# Editing a minibinder against the acyl carrier protein AcpXL

AcpXL is a bacterial acyl carrier protein, one of a family that holds fatty acid chains as they are built. The site considered here is mostly helical, with exposed hydrophobic side chains set among acidic ones.

Target sequence: MNVNEVYPKVSEIIADVLVIDQDDVTVDKSLIMDLGAESIDFLDLVFQLEKEFKIKIPRGQLEKNARGDLAEDEFEKGGALTERGLAALKSYLSEVPAERFKTNMKVNEIPMLFTVETFCKLVVSALQEQQAVEALA

The starting design is a helical minibinder of 69 residues: QSLEERVEEMVEEMRRRIEGNGSAWRLLRMWGEVLRFSEEFARLVREQLEPIIAEFKERRRRRRWWWWR

Predicted structure:
């Protein structure tokens, strides 16, 4: 499956979780900045996506994907991203415009970058991981 | 410590962070740790969290309706 295949259902779920018009939920929208999501909405969203797609999110998937091959102390120091951490995050969140990233970005600010497309990619990644695990069983 | 006690402790910790409007990054990390522990643990934590989430979202909906009035 790919982003385009999961988007219709992901956008429906986001609209339901945030109680907004599905027509407003386009791939480029930031959940926090554009759609008004709060911390609790992210947890609710993850729960609903897991039910719909029969997947597990996150198993540290967001953090592992954002950090890549970097060790934890190579990614962040004192709650702030390092230069290498920011570069890794930009590579992972390639759908996010570069101007939204700050040079002194805090780890707790990372969710402000998450867009509708970010969650579509997360679902696709989780489905692919689940298929790989089932193939090895 | 029993499985039930561990579930209650995790749910309460997550509840406190929800009430304090804590970081989404930390909440998602905590959920990831729950999932990693075991499927039964995660199922029980989710079952207890879902009504808590619904309650907080209902309170927020009423507050926002009042603000727009």

All structures and effects here come from comparing computed models, not from measurements. Each step makes one edit to the parent, meaning the best design so far. Edited residues belong to the binder, and the residues they contact belong to the target.

## 1. Tryptophan 31 to tyrosine

Problem: Trp31, in binder helix 2, packs against the target's Leu43 and Phe47 and hydrogen-bonds to Glu50. Does changing it to tyrosine improve predicted recognition of the target?

Solution: No, predicted recognition worsens. Tyrosine keeps those partners and adds Val46, but binder Leu35 loses touch with target Pro58. The smaller ring may fill the space less well, though the contacts alone do not explain the loss.

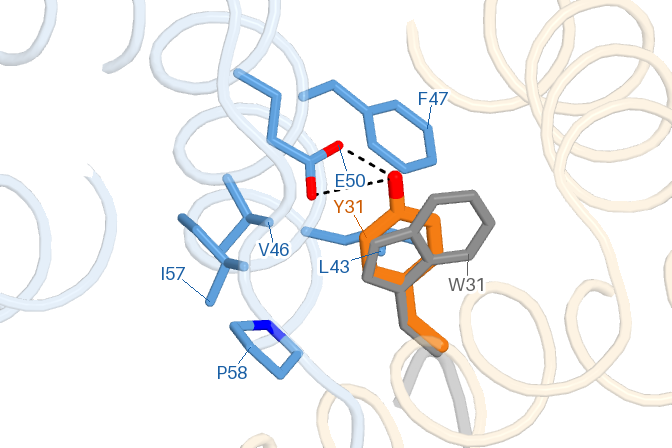
Tryptophan 31 to tyrosine near target Leu43, Phe47 and Glu50, with the old side chain gray, the new one orange and target residues blue. Throughout, dashed lines are the polar contacts of just the one model drawn; the text follows the consensus of the predictions, so the two can differ.

## 2. Lysine 57 to arginine

Problem: Lys57, in helix 3, forms a salt bridge with target Asp44 and a hydrogen bond to the Val17 backbone. Is arginine a predicted gain-of-affinity substitution?

Solution: No, predicted affinity is essentially unchanged. Arginine keeps the salt bridge and now rests against Val17, while contacts elsewhere come and go. Either positive side chain seems to suit Asp44. Lysine stays.

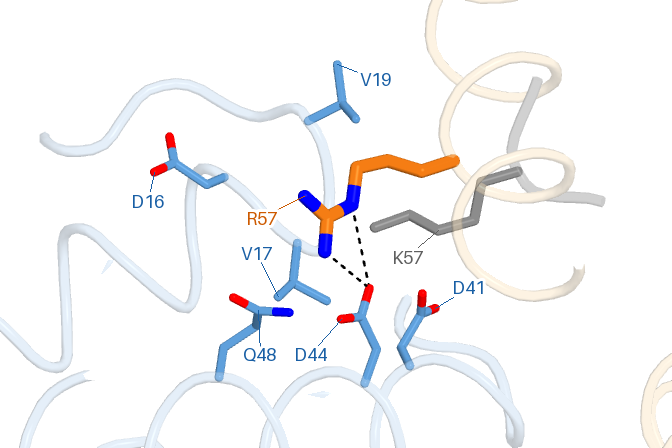
Lysine 57 to arginine near target Val17 and Asp44.

## 3. Phenylalanine 56 to methionine

Problem: Phe56, in helix 3, leans on target Ile40. What happens to predicted affinity when methionine replaces it?

Solution: It holds steady. Methionine also reaches Ile40, suggesting that this contact does not need an aromatic ring. The parent is kept.

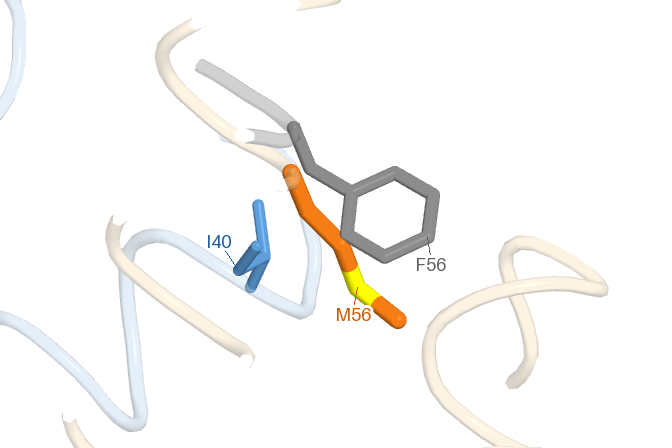
Phenylalanine 56 to methionine beside target Ile40.

## 4. Arginine 46 to methionine

Problem: Arg46, in helix 3, lies against target Phe47 and forms a salt bridge with target Glu50. Does methionine improve predicted binding?

Solution: No, it makes predicted binding worse. Methionine preserves the Phe47 contact but has no charge to offer Glu50, so the missing salt bridge is the likely cost.

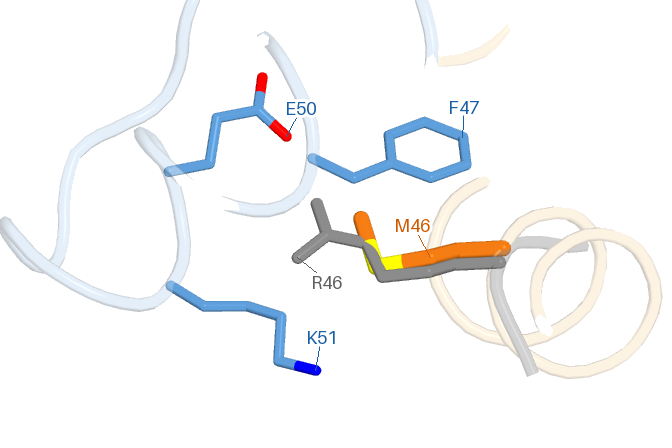
Arginine 46 to methionine near target Phe47 and Glu50.

## 5. Serine 23 to histidine

Problem: Ser23, in the loop before helix 2, touches target Asn108 and hydrogen-bonds to it. Does histidine confer better predicted recognition?

Solution: No; predicted recognition is about the same. Histidine still touches Asn108 without the hydrogen bond, which therefore seems to contribute little. Serine stays.

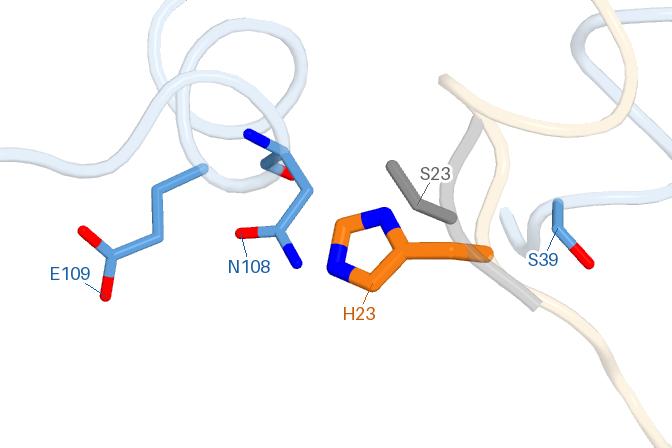
Serine 23 to histidine near target Asn108.

## 6. Arginine 60 to alanine

Problem: Arg60, in helix 3, forms salt bridges with target Glu38 and Asp41. Is alanine a predicted gain-of-affinity substitution?

Solution: No, it reduces predicted affinity. Alanine makes no lasting contact, and binder Phe56 loses its hold on target Ile40. Binder Lys57 picks up Ile40 and Asp41, but apparently cannot replace a dedicated positive charge at this acidic patch.

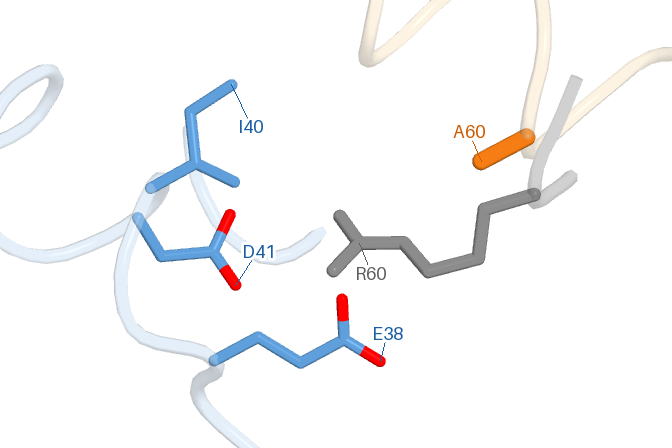
Arginine 60 to alanine near target Glu38 and Asp41.

## 7. Alanine 24 to glycine

Problem: Ala24 opens helix 2, nestling against target Ser39, Phe42 and Pro111, with a backbone hydrogen bond to Ser39. What happens to predicted affinity when glycine is introduced?

Solution: It falls. The backbone bond survives, but the packing disappears, as does the hydrogen bond from binder Ser23 to target Asn108. Alanine's methyl group probably fills a small hollow, and glycine may also loosen the helix.

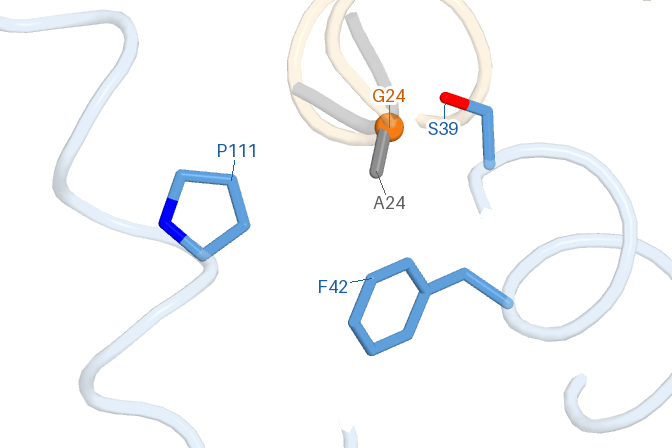
Alanine 24 to glycine among target Ser39, Phe42 and Pro111.

## 8. Leucine 27 to glutamate

Problem: Leu27, in helix 2, rests on target Ser39. Does glutamate improve predicted binding?

Solution: No, predicted binding becomes far worse. The model cannot place this binder with confidence, so no new contacts can be described. Plausibly, a negative charge is costly to bury near hydrophobic Ile40 on an already acidic target surface.

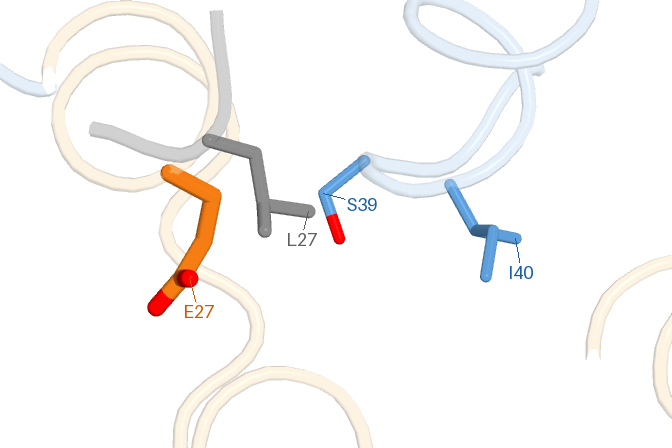
Leucine 27 to glutamate near target Ser39 and Ile40.

## 9. Phenylalanine 56 to tyrosine

Problem: The parent still has Phe56 against target Ile40. Does tyrosine improve predicted recognition?

Solution: No; predicted recognition is essentially unaffected. The ring stays on Ile40, and binder Arg60 adds packing against target Glu38. The extra hydroxyl finds no hydrogen-bonding partner on the target, which may be why little changes. Phenylalanine stays.

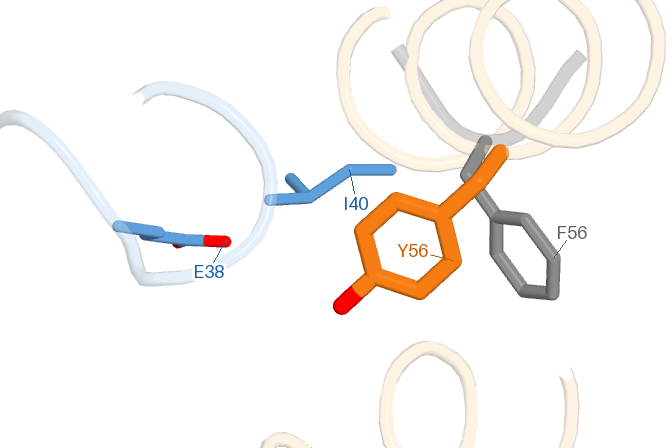
Phenylalanine 56 to tyrosine near target Glu38 and Ile40.

## 10. Arginine 36 to lysine

Problem: Arg36, in helix 2, only grazes target Arg59 and Gly60. Is lysine a predicted gain-of-affinity substitution?

Solution: No, predicted affinity hardly moves. Lys36 packs against Arg59 with a backbone hydrogen bond, and binder Leu27 gains contact with target Leu43. These additions bring no evident benefit, so the parent is kept.

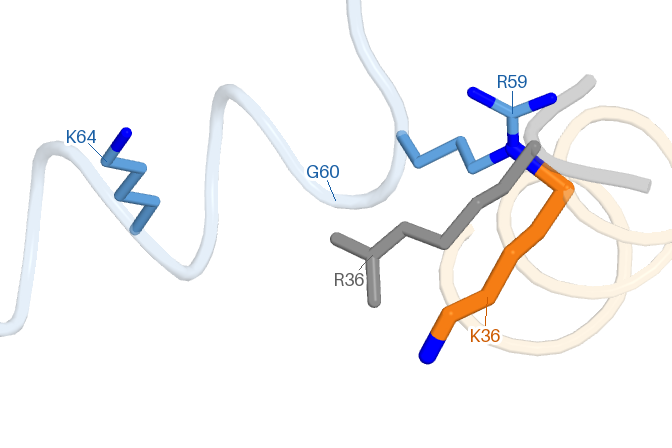
Arginine 36 to lysine near target Arg59 and Gly60.

## 11. Glycine 32 to alanine

Problem: Gly32, in helix 2, also makes only slight contact with target Arg59 and Gly60. What happens to predicted affinity with alanine here?

Solution: It stays about level. The new methyl group meets Arg59, but so small a contact with a flexible side chain probably adds little. Glycine stays.

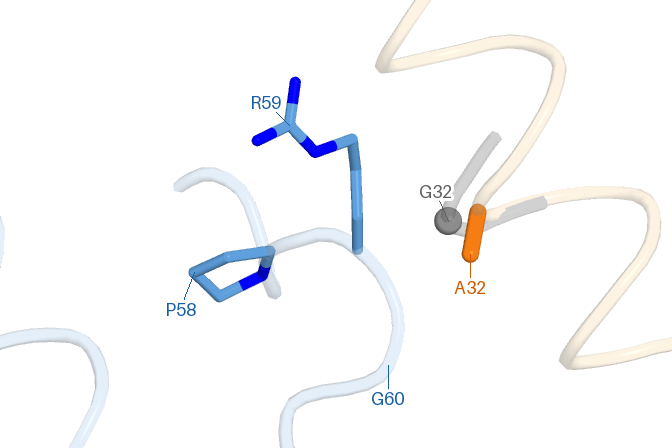
Glycine 32 to alanine near target Arg59 and Gly60.

## 12. Leucine 35 to glutamine

Problem: Leu35, in helix 2, packs against Ile57 and Pro58 in a target loop. Does glutamine improve predicted binding?

Solution: Yes, predicted binding improves. Glutamine gives up that packing and hydrogen-bonds to target Glu50, joining binder Trp31 and Arg46 around the same carboxylate. An amide probably suits this charged neighbor better than leucine does. The Gln35 design becomes the parent.

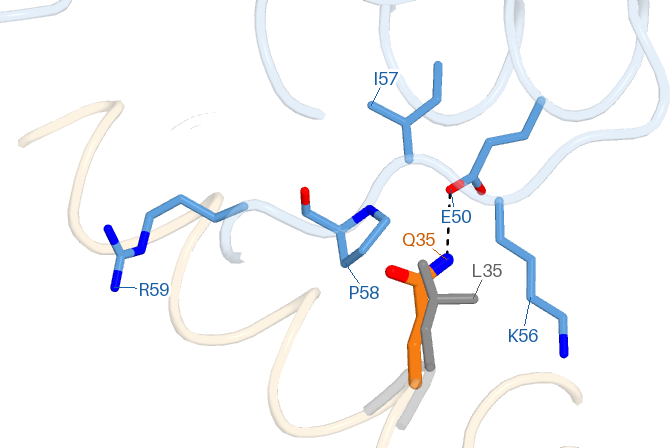
Leucine 35 to glutamine near target Glu50, Ile57 and Pro58.

## 13. Arginine 46 to glycine

Problem: In the new parent, Arg46 packs on target Phe47, hydrogen-bonds to its backbone and pairs with target Glu50. Does glycine improve predicted recognition?

Solution: No, predicted recognition worsens sharply. Glycine holds none of these contacts. Despite some gains elsewhere, binder Met14, Gln35 and Leu49 lose target Leu43, Glu50 and Phe47, respectively. Methionine at least kept the packing, so arginine's long chain and its charge both appear to matter.

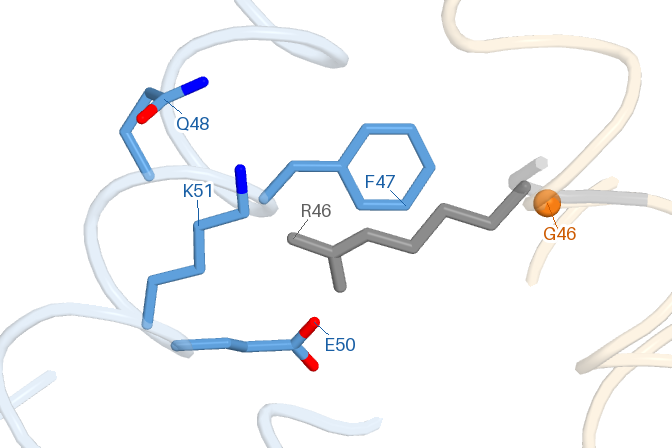
Arginine 46 to glycine near target Phe47 and Glu50.

## 14. Leucine 28 to isoleucine

Problem: Leu28, in helix 2, sits against target Phe42 and Val46. Is isoleucine a predicted gain-of-affinity substitution?

Solution: No, predicted affinity drops. Isoleucine contacts target Leu62 instead. Binder Arg29 gains contacts, but binder Met14 and Gln35 lose target Leu43 and Glu50. Branching closer to the backbone probably fits this spot poorly and shifts the helix.

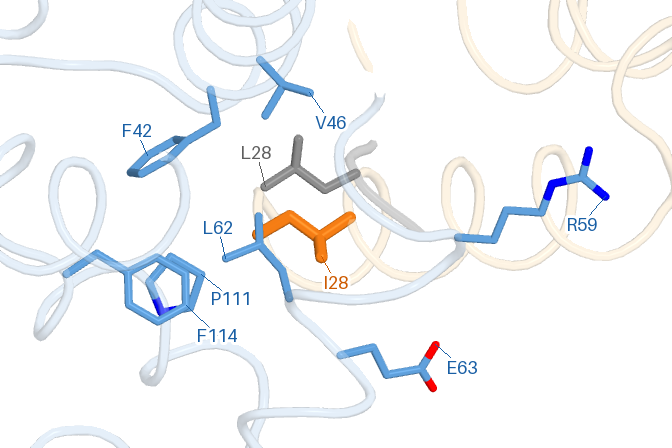
Leucine 28 to isoleucine among target Phe42, Val46 and Leu62.

## 15. Arginine 29 to glycine

Problem: Arg29, in helix 2, forms a salt bridge with target Glu76 in the parent. What happens to predicted affinity when glycine is introduced?

Solution: It rises. Glycine merely brushes target Arg59, so the contacts do not explain the gain. Arg29 pairs with Glu63 in the starting design and Glu72 in some variants, suggesting a weak anchor, and removing it may ease crowding or repulsion near Arg59. The new parent carries both Gly29 and Gln35.

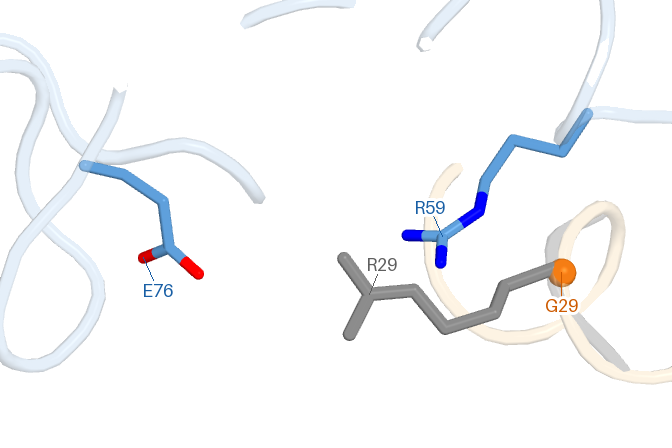
Arginine 29 to glycine near target Arg59 and Glu76.

## 16. Arginine 26 to threonine

Problem: Arg26, in helix 2, scarcely reaches target Asn108. Does threonine improve predicted binding?

Solution: No, the prediction is roughly neutral. Threonine is equally distant, and binder Trp25 loses contact with target Leu62 at no clear cost. Position 26 seems peripheral, and arginine stays.

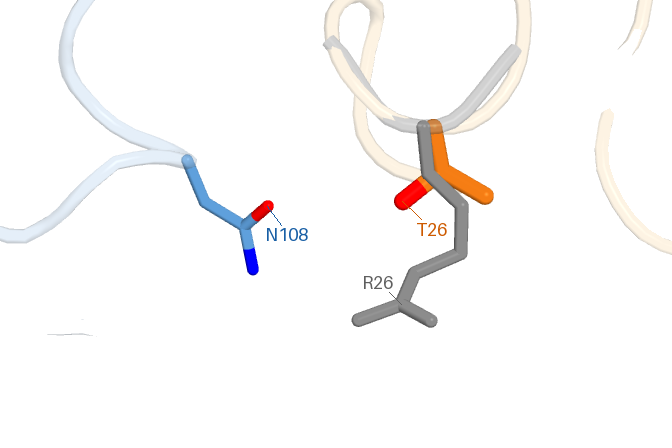
Arginine 26 to threonine near target Asn108.

## 17. Arginine 60 to glutamine

Problem: Arg60 still bridges target Glu38 and Asp41. Does glutamine confer better predicted recognition?

Solution: No, predicted recognition worsens. Glutamine only skims Glu38, and binder Lys57 again takes up Asp41. Since both alanine and glutamine fall short, this position likely needs positive charge and reach, with polarity alone not enough.

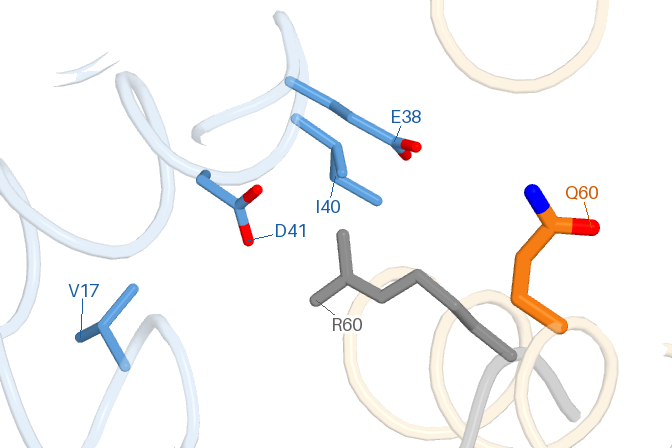
Arginine 60 to glutamine near target Glu38 and Asp41.

## 18. Phenylalanine 56 to glutamine

Problem: Phe56 continues to rest on target Ile40. Is glutamine a predicted gain-of-affinity substitution?

Solution: No, predicted affinity is about the same. Glutamine keeps Ile40 and hydrogen-bonds to target Glu38. Binder Lys57 and Arg60 gain contacts, while binder Ala24 and Trp31 lose hydrogen bonds, so the changes may cancel. The parent is kept.

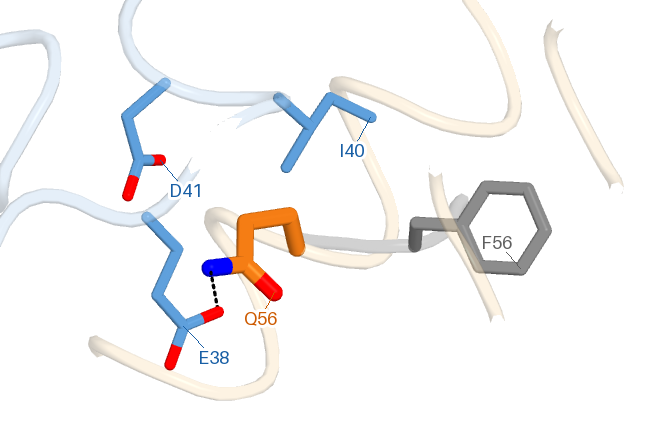
Phenylalanine 56 to glutamine near target Glu38 and Ile40.

## The best design

The best design carries leucine 35 to glutamine and arginine 29 to glycine. Its predicted binding is far better than that of the starting design, and its interface is modelled with confidence.

Final sequence: QSLEERVEEMVEEMRRRIEGNGSAWRLLGMWGEVQRFSEEFARLVREQLEPIIAEFKERRRRRRWWWWR

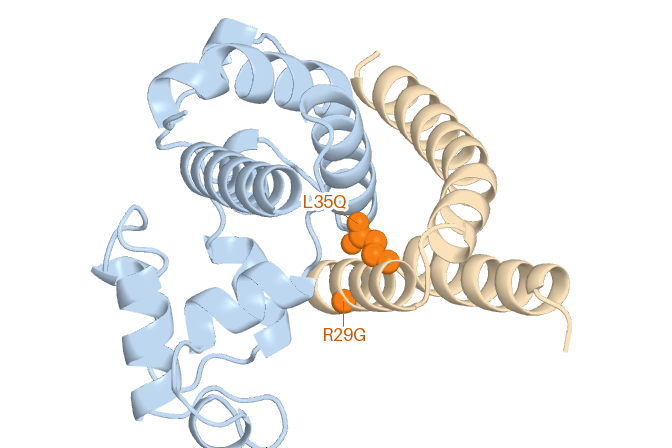
The final complex, with the target pale blue, the binder pale orange and the side chains that differ from the start as orange spheres.

## What this target wants from a binder

The predictions favor a close hydrophobic fit over the target's Phe42, Leu43, Val46 and Phe47. On the binder, that means alanine at 24, leucine at 27 and 28, and tryptophan at 31. Binder Trp25 and Ile53 also pack extensively, though neither is tested here.

Around that core, the models favor partners for the target's acids. Binder Arg46 and the hydrogen-bond donors Trp31 and Gln35 serve Glu50, Arg60 serves Glu38 and Asp41, and either lysine or arginine at 57 serves Asp44. Glycine is preferred to arginine at 29, while positions 23, 26, 32, 36 and 56 tolerate the replacements tried.

Above all, the predictions argue against glutamate at 27 and glycine at 46. They also disfavor neutralizing Arg46 or Arg60, and even modest changes of shape at 24, 28 and 31.